Q: The target is riboflavin synthase from Alphaproteobacteria, possibly a single domain of it, with this sequence: MFTGIVTHRGIVRRVAGEESTRRLEVEPGFALDKLDIGASVSHSGVCLTVTSKDRSNYWVDVSPETLARSTIGSWQPGTSVNIERSLKIGDDLGGHLVFGHVDGIASIRKVESLADGNWSFVFELPPDLAPLVAVKGSIAVDGISLTVAAVDADSFSVSVIPHTYKETTLHDRQVGDAVNLEADMLARYVARQLGRAA

The starting minibinder has this sequence: DDDEEIVRIAREVYRIIRSFVSGSISSEEFLEELRRVVKEAKSPRQRRLVKDMMEFFFRHLGGEEGEELERRFRRFFR

Predicted structure:
């Protein structure tokens, strides 16, 4: 479990193996002495388990399902990723509950610097996720907990404060780039029972 | 109606989960609040909502404490 409050920007150092055996070497940007083998870490919203580590880097395995559902299939050595270690009970909950289970990917449609210093991002809204995204609701974008500012038929927007823009991969993103999306647990289970799951 | 109750109960379950995760309530208080919500879930849809949300949460909580809390929670449906 995660909060969607990104703590570091990591770097993919190696991509190894085939689709059924995909492995990533990750430089997480923090000291690994307290990161145990078997720990869960969010990588731009994808929960992956540490299988080995050295002093600076660790390895994770990526399932074929995760490759198909997320942006990981496009990652290369040098790809920047948002990093968050799994929360413990009693930790501050700065965002919302994020589980690291990507629902789908979307392209960035627009990026705009606003007069108040915030940034507006507009994303394509996959039809399957449309019932789960609402104004003032929460959504995880590349593992970042964000509040939905507006929703249209095929898009949604968020307003991003300067700190989040600067300290996450969002400052490197351009129109046309893909992001991982995870719908809020609350929206998902309400929609399921109301018969609105797409 | 049942749709309005679905939304209300879902928000209540989510609030209880957030309170527990943040450490605002103890594990015993968490179970007491969940028992209350299960008792208020009058329809099959309402009970399924609570069950599905909590099964998802417990699957991600993990550990011996998480397994014990899930076992105690499941007793509310017997």
């Amino acid at each position: 479990m995660f909060t969607g409050i990104v703590t570091h920007r990591g770097i993919v150092r190696r991509v190894a193996g085939e689709e059924s055996t995909r492995r990533l070497e990750v430089e997480p940007g923090f000291a690994l002495d307290k990161l145990d083998i078997g720990a869960s870490v969010s990588h731009s919203g994808v929960c992956l388990t540490v299988t080995s580590k050295d002093r600076s880097n660790y390895w994770v395995d990526v399932s074929p399902e995760t490759l198909a559902r997320s942006t990981i299939g496009s990652w290369q050595p040098g790809t920047s990723v948002n990093i968050e270690r799994s929360l413990k009970i009693g930790d501050d909950l700065g965002g919302h509950l994020v589980f690291g289970h990507v629902d789908g990917i979307a392209s960035i449609r627009k990026v705009e610097s606003l007069a108040d210093g915030n940034w507006s991002f507009v994303f394509e809204l996959p039809p399957d996720l449309a019932p789960l995204v609402a104004v003032k609701g929460s959504i995880a974008v590349d593992g970042i907990s964000l509040t939905v500012a507006a929703v249209d038929a095929d898009s949604f927007s968020v307003s991003v404060i300067p700190h989040t823009y600067k300290e996450t991969t969002l400052h490197d993103r351009q129109v046309g780039d893909a992001v991982n999306l995870e719908a809020d647990m609350l929206a998902r289970y309400v929609a399921r029972q109301l018969g609105r799951a797409a | 109606d049942d749709d309005e109750e679905i939304v209300r109960i879902a928000r209540e379950v989510y609030r209880i989960i957030r309170s527990f995760v943040s450490g605002s309530i103890s594990s015993e208080e968490f179970l007491e609040e969940l028992r209350r919500v299960v008792k208020e879930a009058k329809s099959p849809r309402q009970r399924r909502l609570v069950k599905d949300m909590m099964e998802f949460f417990f699957r991600h909580l993990g550990g011996e404490e998480g397994e014990e809390l899930e076992r105690r929670f499941r007793r509310f449906f017997r």

A: All structures and effects on binding discussed here are computed, and none has been measured.

Q: The first candidate makes the change F56H in the binder's third helix, where Phe56 rests against the target's Phe99, Met185 and Tyr189. How does it fare?

A: It ranks about level with the starting design, which remains the best design so far. His56 keeps those partners and adds a hydrogen bond to Tyr189. A flat ring seems sufficient here, and the new bond may only repay the cost of taking a more polar side chain out of water.

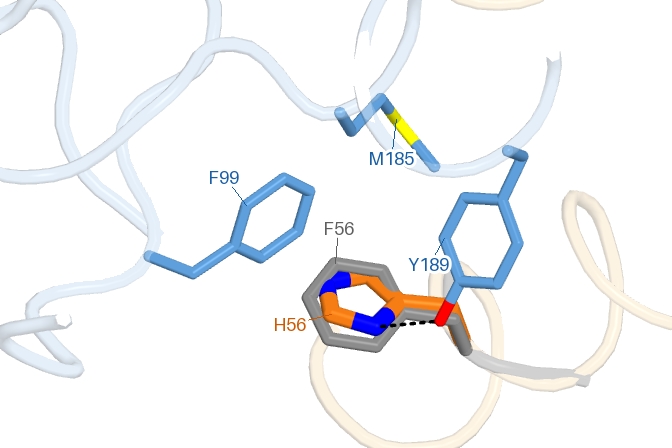
F56H is shown with the old side chain in gray, the new one in orange and the target's Phe99, Met185 and Tyr189 in blue. Each close-up shows one of several predicted models, with close polar atoms joined by dashes; the text goes by what most predictions agree on, which may be fewer bonds.

Q: Ser22, in the binder's first helix, only grazes the target's Gly90 and Asp91. What does S22T do?

A: The ranking hardly moves, and the change is not kept. Thr22 brushes the same loop residues and also the target's Leu93. Its extra methyl group probably buries too little surface to matter.

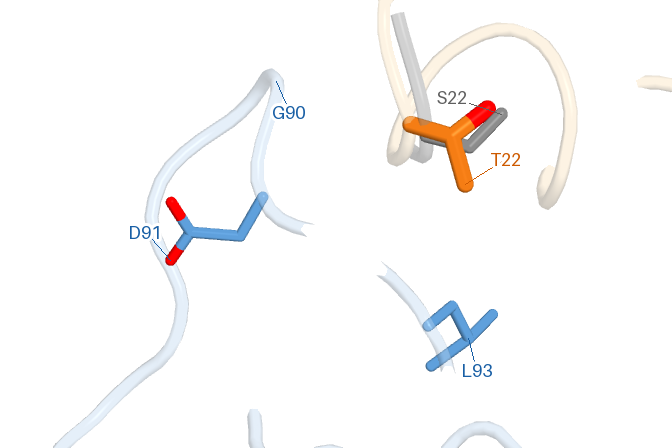
S22T is shown beside the target's Gly90, Asp91 and Leu93.

Q: What about R48Q? The binder's Arg48, in the third helix, lies against the target's Gln193.

A: This candidate ranks much the same and is set aside. Gln48 still lies against Gln193, which suggests that the contact needs a reasonably long side chain but no positive charge.

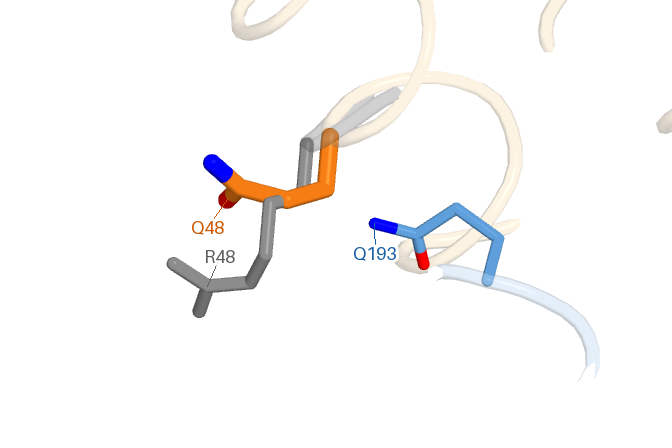
R48Q is shown with the target's Gln193.

Q: Near the start of the binder's first helix, Asp3 touches the target's Leu194. How does D3E compare?

A: There is no real difference, so Asp3 stays. Glu3 touches Leu194 too, while elsewhere the binder's Phe20 loses contact with the target's Ile89. Lengthening an acid beside a leucine likely offers little, since the charged end has no use for a hydrophobic neighbor.

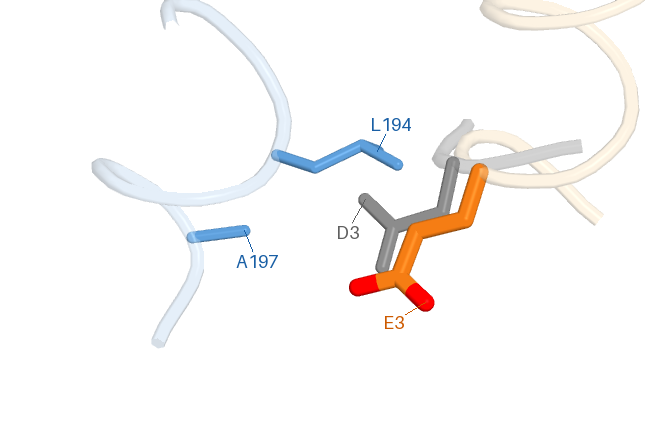
D3E is shown near the target's Leu194 and Ala197.

Q: F56I replaces the binder's Phe56, the ring that meets the target's Phe99, Met185 and Tyr189. What happens?

A: The candidate is predicted to bind more weakly and is dropped. Ile56 holds on to Tyr189 but no longer reaches Phe99 or Met185. Since histidine kept those contacts and the ranking, shape appears to matter more than hydrophobicity: a flat ring spans this patch, whereas a shorter, branched side chain does not.

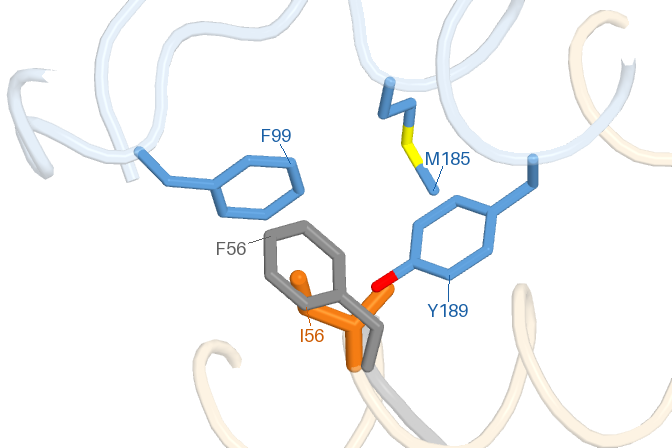
F56I is shown among the target's Phe99, Met185 and Tyr189.

Q: The binder's Ala10, in the first helix, makes only faint contact with Leu186 and Val190 on a target helix. What is the effect of A10P?

A: It ranks about the same and is not carried forward. Pro10 settles against Val190. The binder's Arg45 gains contact with the target's Gln193 as its Arg48 loses it, its Asp52 shifts from the target's Tyr189 toward Arg192, and its Arg11 leaves the target's Leu186. Proline usually strains a helix, so its compact size or the closer fit to Val190 may compensate.

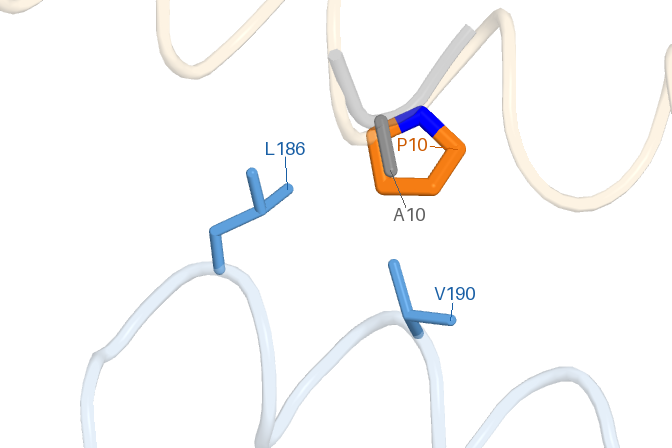
A10P is shown facing the target's Leu186 and Val190.

Q: R18E reverses a charge in the binder's first helix, where Arg18 leans on the target's Leu93. How does that rank?

A: It comes out roughly even, and Arg18 is retained. Glu18 leans on Leu93 as well. The contact probably uses the carbon stem of either side chain, leaving the sign of the charge unimportant.

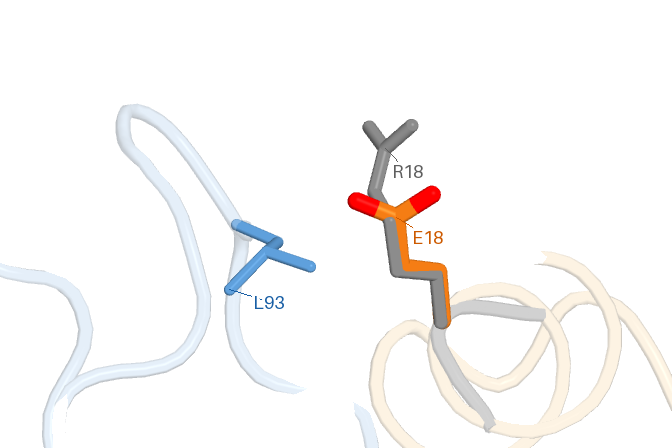
R18E is shown next to the target's Leu93.

Q: A10Y puts tyrosine in place of the binder's Ala10, with its faint contact to the target's Leu186 and Val190. What follows?

A: It ranks far worse and is discarded. Tyr10 hydrogen-bonds to the target's Asp184 and presses against Leu186, Ala187 and Val190. The binder's Leu49 and Phe56 pick up the target's Val190 and Leu186 respectively, but the binder's Met53 loses the target's Met185, and its Arg11 loses Leu186. A likely reading is that the large ring crowds a tight spot and disturbs the surrounding fit. Added contacts need not make a better interface.

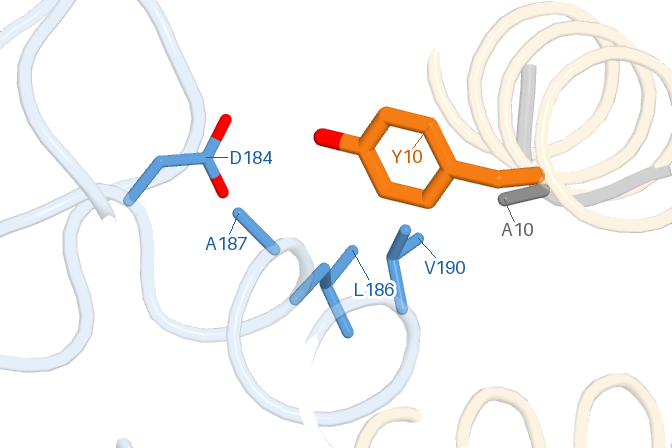
A10Y is shown with the target's Asp184, Leu186, Ala187 and Val190.

Q: In the binder's third helix, His60 sits against the target's Phe99 and His101 and hydrogen-bonds to His101. What does H60E bring?

A: This candidate is predicted to bind more tightly and becomes the best design so far. Glu60 preserves those contacts, including the hydrogen bond, and the binder's Phe56 now reaches His101 as well. Meanwhile, the binder's Ile17 and Phe20 ease away from the target's Leu97 and Ile89 respectively. A carboxylate is a strong hydrogen-bond acceptor and may suit His101 better than another histidine does, especially if His101 carries some positive charge.

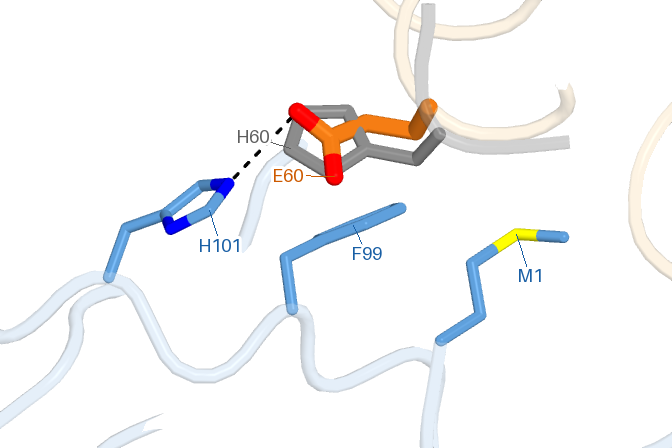
H60E is shown with the target's Met1, Phe99 and His101.

Q: With Glu60 in place, the binder's Ser22 rests on the target's Leu93. What does S22T do in this setting?

A: It ranks level with the best design so far, so serine stays. Thr22 only skims the target's Gly90, Asp91 and Leu93. The binder's Phe20 regains the target's Ile89, its Val21 trades the target's Leu93 for Leu97, and its Arg18 loses Leu97. Contacts along this loop seem to be reshuffled without net gain.

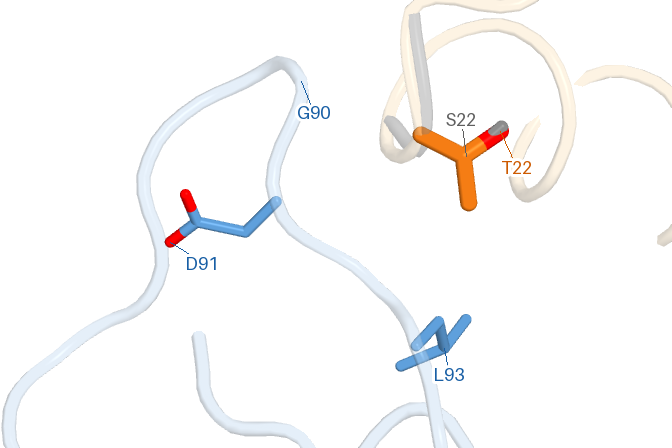
S22T is shown against the target's Gly90, Asp91 and Leu93.

Q: A10G removes the methyl group of the binder's Ala10, which lightly brushes the target's Leu186 and Val190. How does it compare?

A: It ranks better, making the design with Glu60 and Gly10 the best design so far. Gly10 is also only in slight contact with Leu186 and Val190. The binder's Arg11 leaves Leu186, and its Asp52 loses a salt bridge to the target's Arg192, so the contacts do not explain the gain. Space may be scarce here, which would fit compact proline being tolerated and tyrosine ranking far worse. Glycine could let the helices sit more comfortably together, despite its usual cost to helix stability.

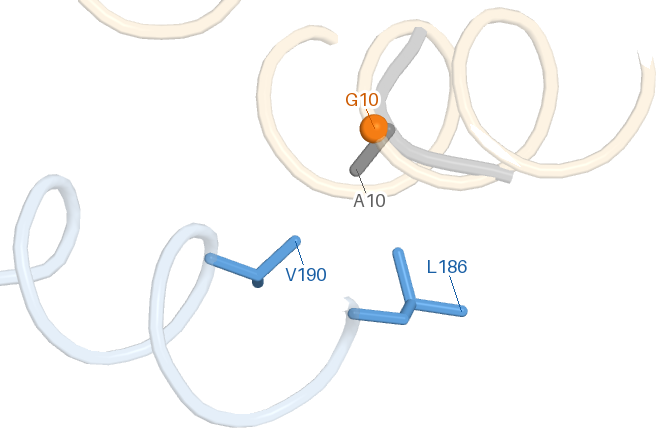
A10G is shown opposite the target's Leu186 and Val190.

Q: The binder's Leu61, in the third helix, nestles against Ile89 in a target loop. What comes of L61E?

A: Predicted binding is weaker, and Leu61 is kept. Glu61 makes only glancing contact with the target's Met1 and Ile89. The binder's Val21 gains Met1, while its Tyr14 loses the target's Met185. Putting a charge in place of a hydrophobic partner for Ile89 is the probable cause. Unlike its neighbor at position 60, this glutamate finds no hydrogen bond on the target.

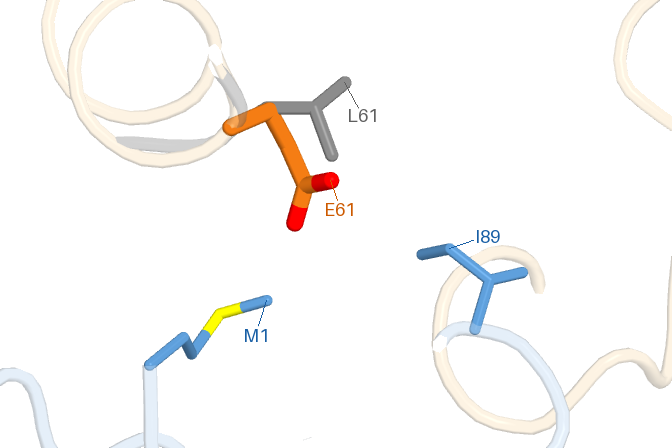
L61E is shown near the target's Met1 and Ile89.

Q: What does D3E do to the best design so far, where the binder's Asp3 still touches the target's Leu194?

A: The ranking is essentially unchanged, and the change is left out. Glu3 keeps the Leu194 contact and forms a salt bridge with the target's Arg196. Such a pair near the binder's end is probably exposed to water, where it would be worth little.

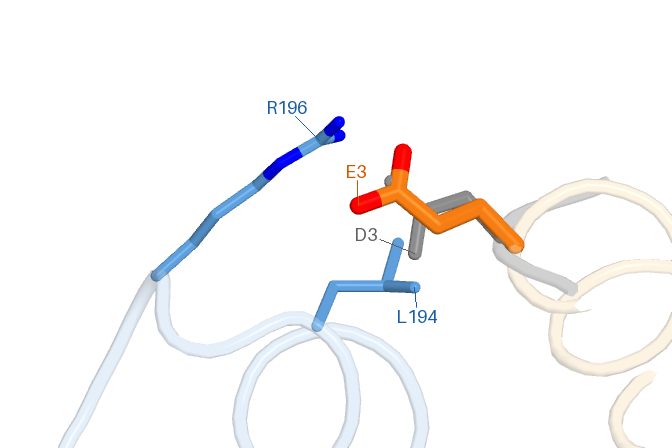
D3E is shown with the target's Leu194 and Arg196.

Q: Ile17, in the binder's first helix, is now only just in reach of the target's Leu97 and Met185. How does I17L fare?

A: The two designs rank about equally, so Ile17 remains. Leu17 sits more firmly against Met185, and the binder's Phe20 recovers the target's Ile89, but the binder's Val21 and Ser22 both lose the target's Leu93. These gains and losses may simply cancel.

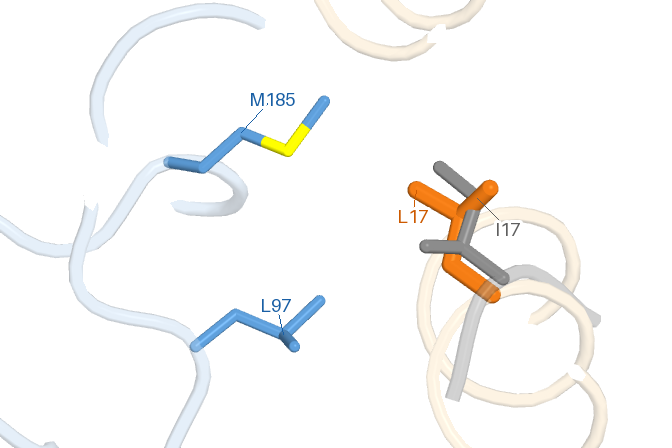
I17L is shown between the target's Leu97 and Met185.

Q: D52F changes the binder's Asp52, which lies against the target's Tyr189 from the third helix. What is the result?

A: The candidate ranks worse and is not adopted. Phe52 contacts the target's Tyr189 and Arg192, but the binder's Tyr14 loses the target's Met185, and its Arg48 loses the target's Gln193. The bulky ring may displace its neighbors, and it also removes a negative charge near Arg192.

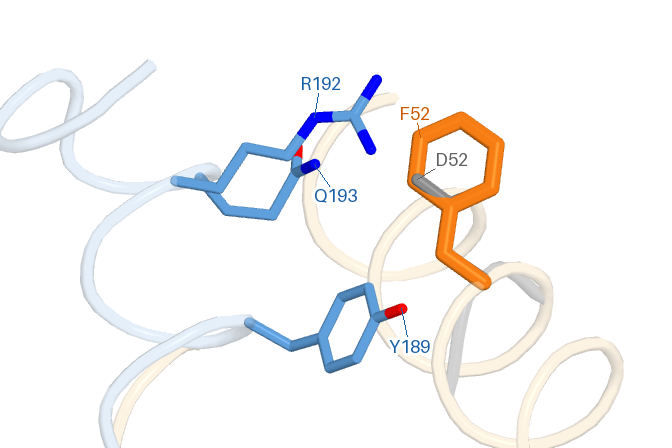
D52F is shown with the target's Tyr189, Arg192 and Gln193.

Q: Which design is the best overall?

A: It is the one carrying H60E and A10G. It ranks better than the starting design, and its interface is predicted with confidence. Its sequence is: DDDEEIVRIGREVYRIIRSFVSGSISSEEFLEELRRVVKEAKSPRQRRLVKDMMEFFFRELGGEEGEELERRFRRFFR

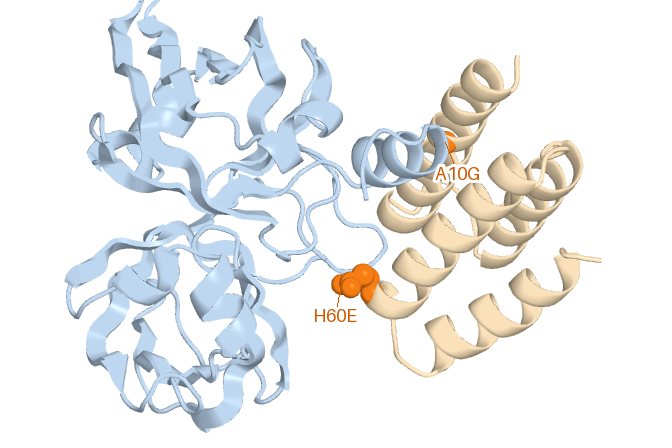
The whole final complex is shown with the target in pale blue, the binder in pale orange and the side chains that differ from the start as orange spheres.

Q: What does this target want from a binder?

A: The predictions favor a binder whose first and third helices cover a largely hydrophobic surface, formed by the target's helix from Met185 to Leu194 and the adjoining loops.

In the first helix, the binder's Tyr14 lies on the target's Leu97, Met185 and Leu186 and hydrogen-bonds to the backbone of Leu97. The binder's Val21 meets the target's Leu87, Leu93 and Leu97 and makes a backbone hydrogen bond with Gly90. The binder's Ile6, Leu49 and Met53 cover the target helix, and its Phe57 touches the target's Met1. None of these positions was varied, so their importance is inferred from the model alone.

Among the binder positions that were varied, the predictions favor a flat ring at 56 to span the target's Phe99, Met185 and Tyr189, glutamate at 60 to pair with the target's His101, a hydrophobic side chain at 61 for the target's Ile89, and glycine at 10, opposite the target's Leu186 and Val190. Binder positions 3, 17, 18, 22 and 48 accept the changes tried with little effect. The predictions argue against a large ring at 10 or 52, a short branched side chain at 56 and an acid at 61, and they give no reward for an extra hydrogen bond or salt bridge merely because it forms.